Nanobody variants against a DUF86 domain-containing protein

Target, a bacterial DUF86 domain-containing protein: MRRYYYMQNNRNAYVLRCIISYCNDISETIHRFGDDYTVFKQDSVYKNATALCVLQIGELTTHLTDDFKQSYTGIPWTQIKALRNIVAHNYGKIDDESLWETITSDIPELKDYCSSIIKQFNSDA

Starting nanobody, numbered sequentially along the chain: QLQLVESGGGLVQAGGSMRLSCAASRNVSASPMGWHRQAPGKQRELVAKIGQVFTHYADSVKGRFTISRDNTKNTVYLQMNSLKVEDTAVYYCAARDLEYNRYYWGQGTQVTVSS

The predicted pose of the binder on its target:
Amino acid sequence: MRRYYYMQNNRNAYVLRCIISYCNDISETIHRFGDDYTVFKQDSVYKNATALCVLQIGELTTHLTDDFKQSYTGIPWTQIKALRNIVAHNYGKIDDESLWETITSDIPELKDYCSSIIKQFNSDA
Amino acid sequence: QLQLVESGGGLVQAGGSMRLSCAASRNVSASPMGWHRQAPGKQRELVAKIGQVFTHYADSVKGRFTISRDNTKNTVYLQMNSLKVEDTAVYYCAARDLEYNRYYWGQGTQVTVSS
């Protein structure tokens, strides 16, 4: 039913916007603290701020509908959910290199994917 | 000091397949890893890279090439299928060492695709 898919896309769009918001917080954190691994490695406030955002992004993907995830199989949703393990598995001691690669390489690409989907939803509405 | 050793190159007919390997001298599981290639008279170009979440491919190789890694062997692979003459190049393995802010390159392996 067309109305059913529209309602699910509104929920999925809301979740995607939340994901984008955390991606933006990561980008702002990098801008404020510095795009330099040596700085990141030695600053627990920097690490904790970005780790929280990564945890939230991973959790948010569990709120996307299965139909939505099946429509966008080019995005590795399982691997994005597993990002929580970088932080949760290493509780008390963050894997600095894995977190840094995630926030500087993977998060910008995730934001681009989510943004393109939101743009597509707006075109269909 | 990180050393990268490529293997698996050689001569192959168009339409054929080949698998390149890149063995690292130490643990690189957290490092961005990739394959680049340089054809005669051209600039070195990214072919594929593998990170924590995403893999990336040059448009010219999408659907034909697959990058993977085996962290227990400190090895990155490039599976090349449906090879074309224009894939002929020296293929280089690359790794970023975040601790020392350096790029490490292998010596390269020649891939030649004959028509």

All structures and effects on binding here are computed predictions, not measurements.

Q: In round 1, does S31Q+Q52N outperform the starting design?

A: Yes, it is predicted to, and it becomes the running best. The start has no reliable pose. Now Asn52 in the binder's CDR2 hydrogen-bonds to target Ser98, Thr102 and Asp106, while Gln31 in CDR1 makes no lasting contact. Neither mutation is tested alone.

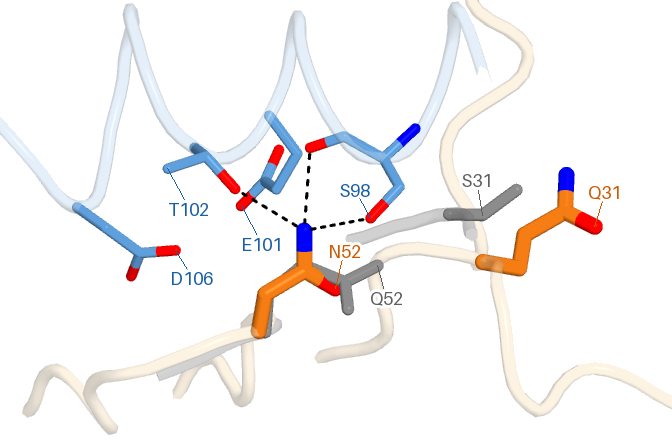
Q52N and S31Q near target Ser98, Thr102 and Asp106, with old side chains gray, new ones orange and target residues blue. Here and below, any dashes link polar atoms that lie close in one sampled model; the discussion ignores those that don't recur across predictions.

Q: What does V53I+F54K+T55V do to complex formation?

A: It is predicted to disfavor it. In the running best's CDR2, Val53 rests against target Ile80, Leu83 and Asp106, Phe54 against Pro76, Asp106, Glu109, Leu110 and Tyr113, and Thr55 grazes Glu109. The variant cannot be placed reliably, perhaps because lysine brings charge to a partly hydrophobic surface.

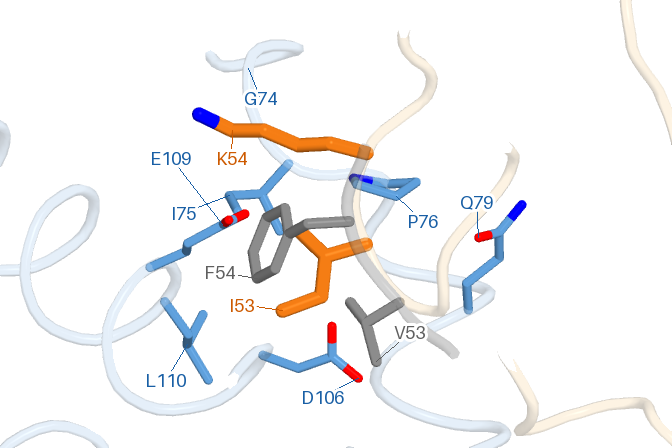
V53I and F54K near target Pro76, Asp106 and Leu110.

Q: Would G51R+L98V+E99R disrupt binding?

A: Yes, predicted binding weakens, and no convincing pose remains. Beforehand, binder Gly51 skims target Glu101 and Asp106. In CDR3, Leu98 lies against target Tyr37, Glu97 and Trp100, and Glu99 forms a salt bridge with target Lys41. Reversing that charge could cause repulsion, though any of the three mutations may contribute.

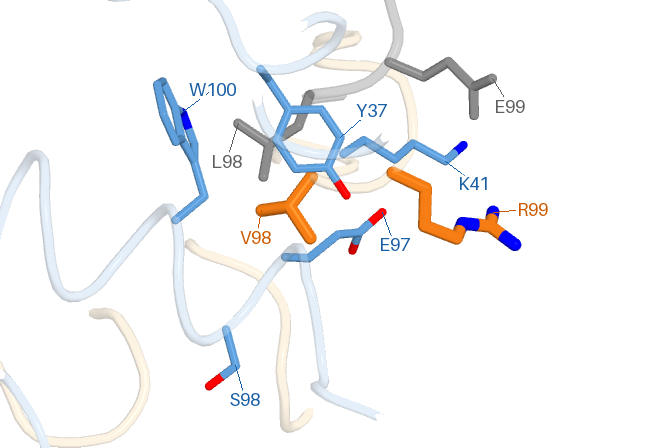
L98V and E99R overlaid on the earlier pose, near target Tyr37, Lys41 and Trp100.

Q: How does V53L+L98P stack up against the running best?

A: Roughly level in the prediction, so it is not kept. Binder Leu53 retains valine's contacts and adds target Pro76 and Gln79, while binder Pro98 keeps only target Glu97. A gain and a loss may cancel, or both may matter little.

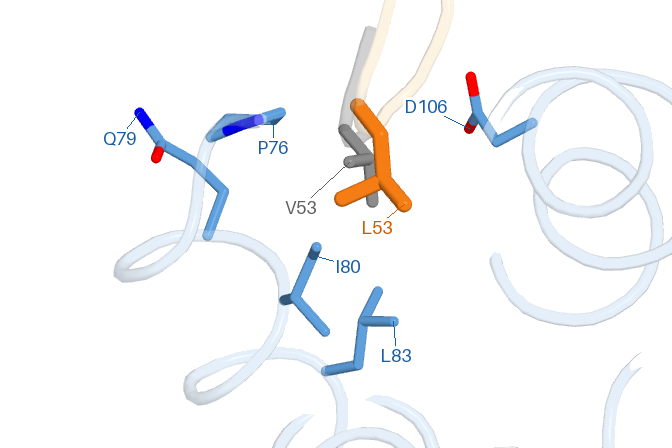
V53L near target Pro76, Gln79, Ile80 and Leu83.

Q: Does F54K alone give tighter, looser or the same binding?

A: Looser, as modelled, with no dependable pose. Lysine probably cannot replace the aromatic ring against target Pro76, Leu110 and Tyr113, even with acidic residues nearby.

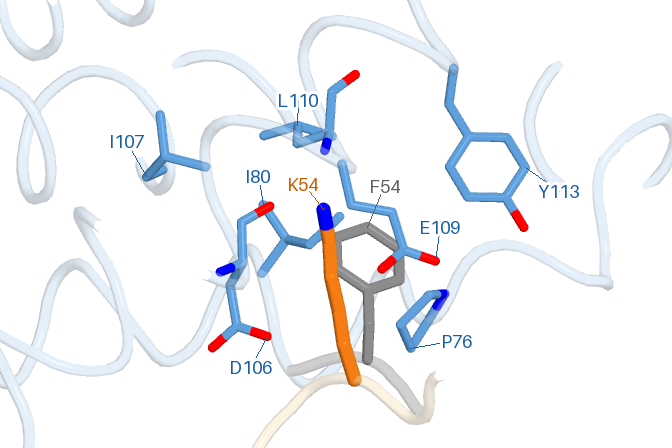
F54K overlaid on the earlier pose, near target Pro76, Leu110 and Tyr113.

Q: Would the nanobody bind better or worse after N52D+T55A?

A: Worse, by prediction, and its placement becomes uncertain. Binder Thr55 only brushes the target, whereas Asn52 makes several hydrogen bonds. Aspartate lacks the amide donor and brings negative charge near target Asp106, a plausible cause that this pair cannot isolate.

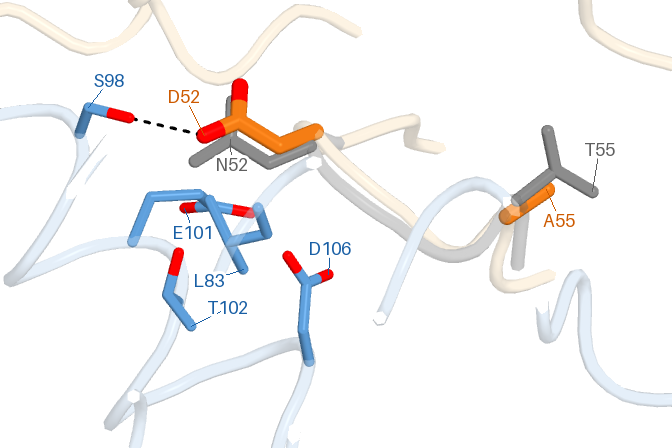
N52D and T55A near target Ser98, Thr102 and Asp106.

Q: Is it fair to say that F54N outperforms the running best?

A: No, it is predicted to underperform, and no clear pose emerges. Asparagine seems too small and polar to cover the target patch around Pro76 and Leu110.

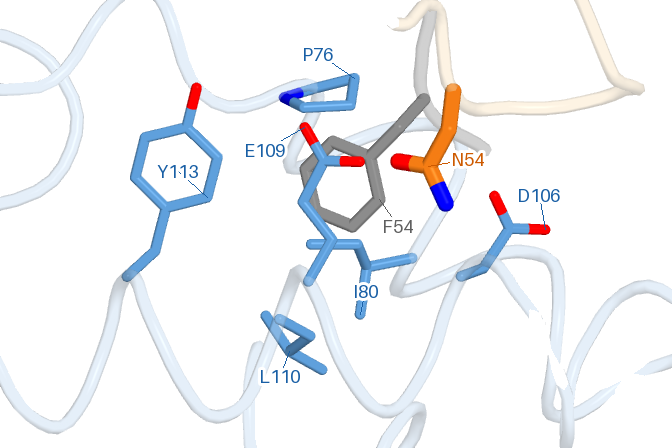
F54N overlaid on the earlier pose, near target Pro76, Leu110 and Tyr113.

Q: How does F54V affect complex formation?

A: Complex formation is predicted to be disfavored. Valine is hydrophobic, yet the pose is again unreliable, suggesting that binder position 54 also needs the ring's reach or flat shape.

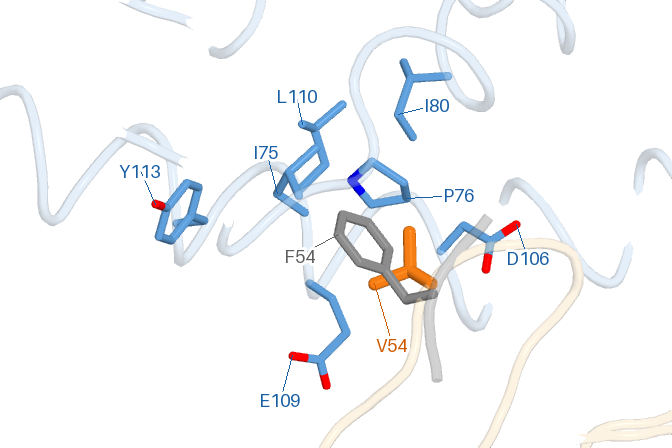
F54V near target Pro76, Ile80 and Leu110.

Q: Would G51T+N52Q+L98P disrupt binding?

A: No, it enhances predicted binding and becomes the running best. Binder Thr51 hydrogen-bonds to target Asp106, which glycine hardly reaches. Binder Gln52 still bonds to target Ser98 and Thr102, though not Asp106, and binder Pro98 meets target Tyr37, Trp100 and Glu101.

Elsewhere, binder Ala30, His56 and Arg96 gain contacts with target Ser98, Glu109 and Glu101 respectively, while binder Lys49 and Val53 lose some. Glutamine is also the starting residue at 52, so its value may depend on its neighbors.

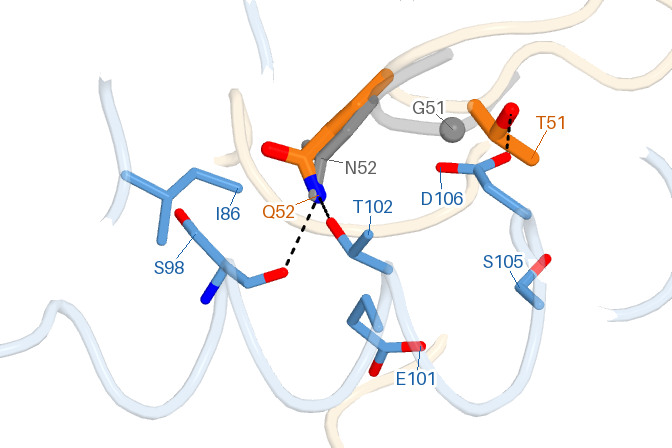
N52Q and G51T near target Ser98, Thr102 and Asp106.

Q: How does R26K+Q52L+E99D compare with the running best?

A: Far behind in predicted binding, with no trustworthy pose. Leucine cannot make the side-chain hydrogen bonds of binder Gln52, and aspartate may fall short of target Lys41. Binder Arg26 only grazes target Glu97 beforehand. The three effects cannot be separated.

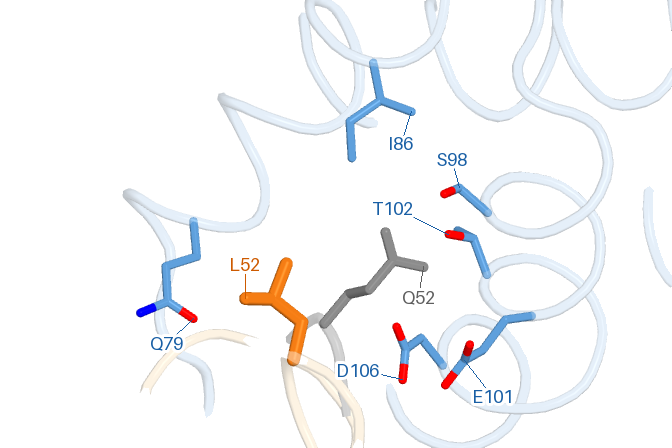
Q52L near target Ser98, Thr102 and Asp106.

Q: What is the verdict on R96H: tighter, looser or the same?

A: Tighter, as computed, and it is carried forward. This CDR3 position trades a salt bridge with target Glu101 for a hydrogen bond. The compact histidine may fit better than flexible arginine, though the contacts alone do not explain the gain.

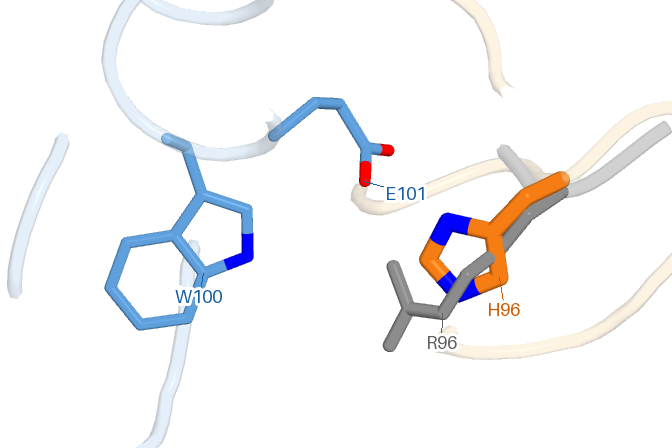
R96H near target Trp100 and Glu101.

Q: Is binding better or worse after F54M?

A: Much worse, the prediction says. Binder Met54 still touches target Asp106 and Glu109 but loses Pro76 and Leu110. A flexible chain appears to be a poor substitute for the ring, despite an added hydrogen bond from binder Gln52 to target Ser98.

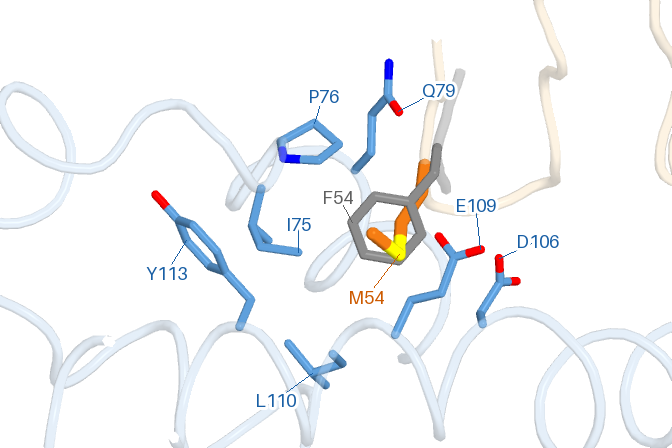
F54M near target Pro76, Glu109 and Leu110.

Q: Does F54K, made on the current running best, outperform it?

A: No, it is predicted to underperform by a wide margin. Binder Lys54 touches only target Glu109, and binder Gln52 shifts from target Ser98 to Asp106. A new salt bridge from binder Arg26 to target Glu97 apparently cannot offset the lost hydrophobic packing.

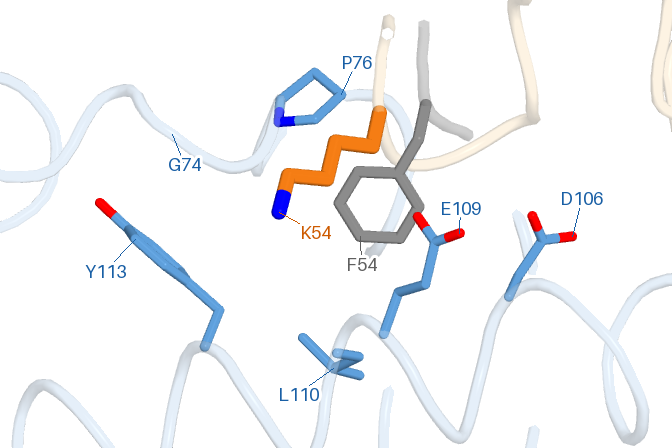
F54K near target Pro76, Glu109 and Leu110.

Q: What is the outcome of P98N for complex formation?

A: It is predicted to be disfavored. Binder Asn98 keeps target Tyr37, swaps Glu97 for Trp100 and hydrogen-bonds to Glu101, while binder His96 loses its own bond to that glutamate. The two side chains may compete for one partner.

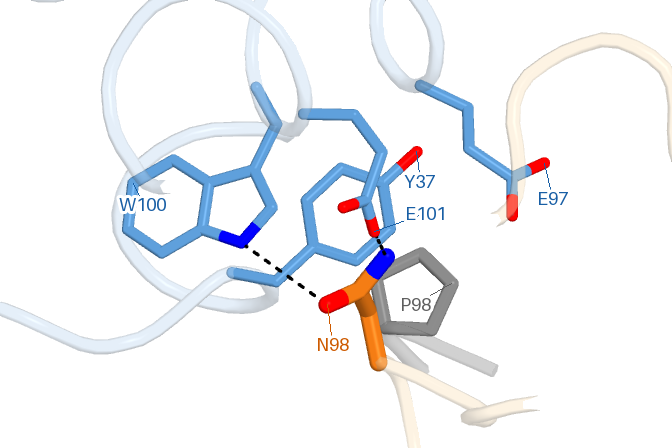
P98N near target Tyr37, Trp100 and Glu101.

Q: Would T51D+F54M+E99I disrupt binding?

A: Yes, severely in the prediction, leaving no credible pose. Aspartate puts like charge beside target Asp106, isoleucine cannot form a salt bridge with target Lys41, and F54M is already costly alone. Each mutation's share is unknown.

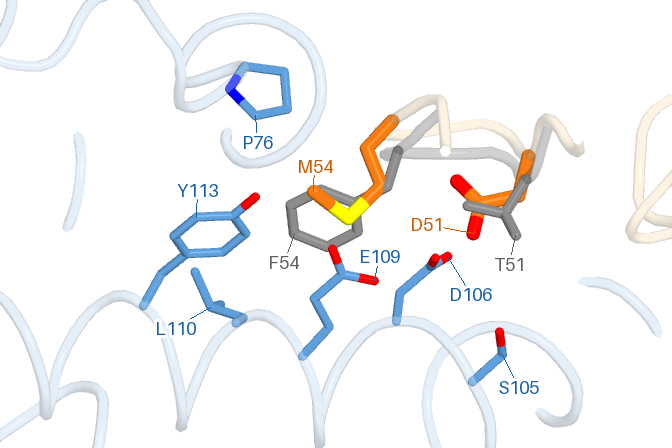
F54M and T51D overlaid on the earlier pose, near target Pro76, Asp106 and Leu110.

Q: Where does R26P+H96A stand against the running best?

A: Far behind, as modelled. Neither new residue holds a contact with the target. Losing the hydrogen bond from binder His96 to target Glu101 looks more serious than losing binder Arg26's faint touch on target Glu97, but proline could also reshape CDR1.

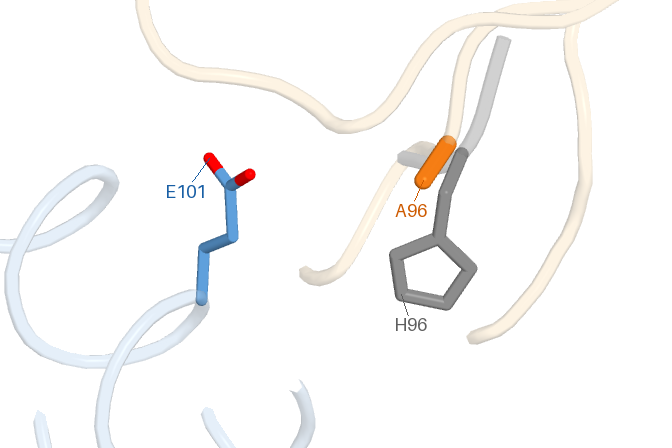
H96A near target Glu101.

Q: Is binding tighter, looser or the same with Q31S+Q52L+V53L?

A: Much looser by prediction, and the pose is uncertain. Binder Gln31 has no stable contact to lose, and V53L appears in the level variant of round 4. Suspicion therefore falls on Q52L, which removes the amide facing target Ser98 and Thr102, although it is not tested alone.

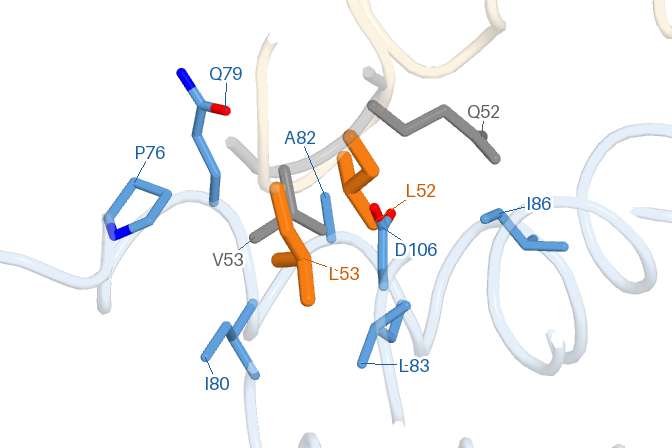
Q52L and V53L near target Ile80, Leu83 and Asp106.

Q: Would the nanobody bind better or worse after P98S?

A: Better, according to the prediction, making this the running best. Binder Ser98 stays against target Tyr37 and hydrogen-bonds to Glu101. Unlike asparagine, it leaves binder His96's bond intact, perhaps because it is smaller. Target Glu97 also gains a salt bridge with binder Arg26 and is no longer close to the like charge of binder Asp97.

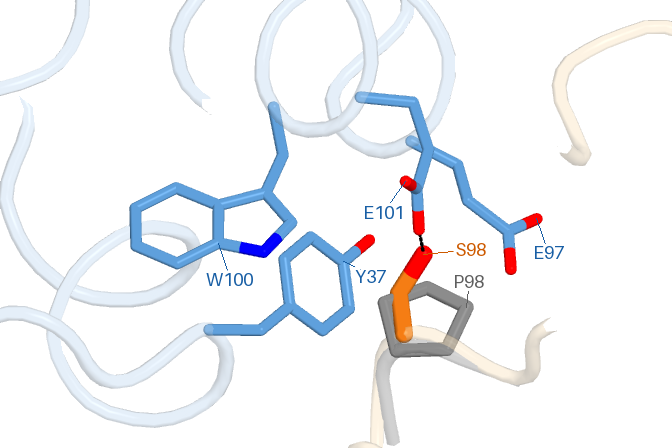
P98S near target Tyr37, Glu97 and Glu101.

Q: Does T51H outperform the running best?

A: No, its predicted binding is far weaker. Binder His51 keeps the hydrogen bond to target Asp106 and presses against Glu101, but binder Gln52 loses its hold on target Ser98, and binder Arg26 its salt bridge. The bulkier ring may push neighboring contacts out of place.

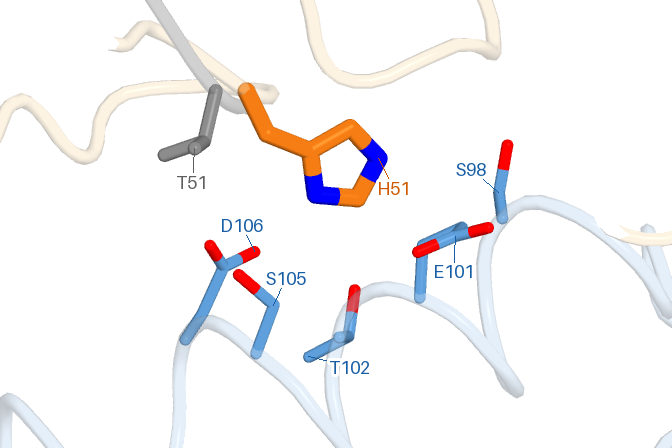
T51H near target Ser98, Glu101 and Asp106.

The best design overall carries S31Q+G51T+R96H+L98S and is predicted to bind far better than the start: QLQLVESGGGLVQAGGSMRLSCAASRNVSAQPMGWHRQAPGKQRELVAKITQVFTHYADSVKGRFTISRDNTKNTVYLQMNSLKVEDTAVYYCAAHDSEYNRYYWGQGTQVTVSS

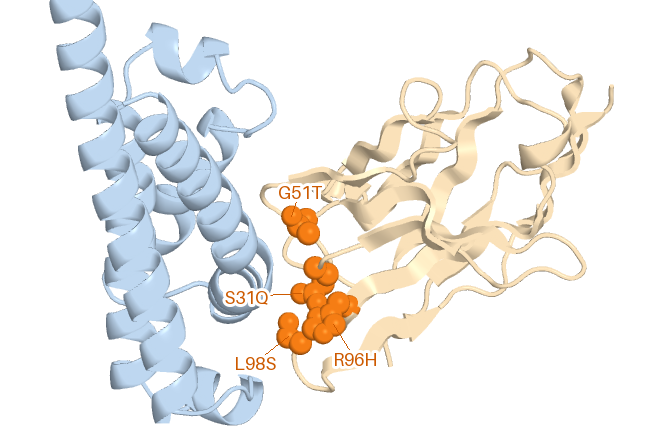
The final complex, with the target pale blue, the binder pale orange and side chains that differ from the start as orange spheres.

Q: What does this target want from a binder?

A: The predictions favor an aromatic anchor flanked by compact hydrogen-bonding groups on a largely helical, acidic surface. In CDR2, Phe54 covers target Pro76, Leu110 and Tyr113, with hydrophobic Val53 against target Leu83. Binder Thr51 bonds to target Asp106, and an amide at binder position 52 reaches target Ser98 and Thr102. In CDR3, His96 and a small polar Ser98 share target Glu101. Binder Glu99 and Arg26 pair with target Lys41 and Glu97 respectively, though neither is mutated alone.

The predictions disfavor lysine, asparagine, valine or methionine at binder position 54, histidine at 51 and asparagine at 98. With less certainty, since these come only in combinations, they also argue against charge at 51, leucine or aspartate at 52, alanine at 96 and replacing Glu99.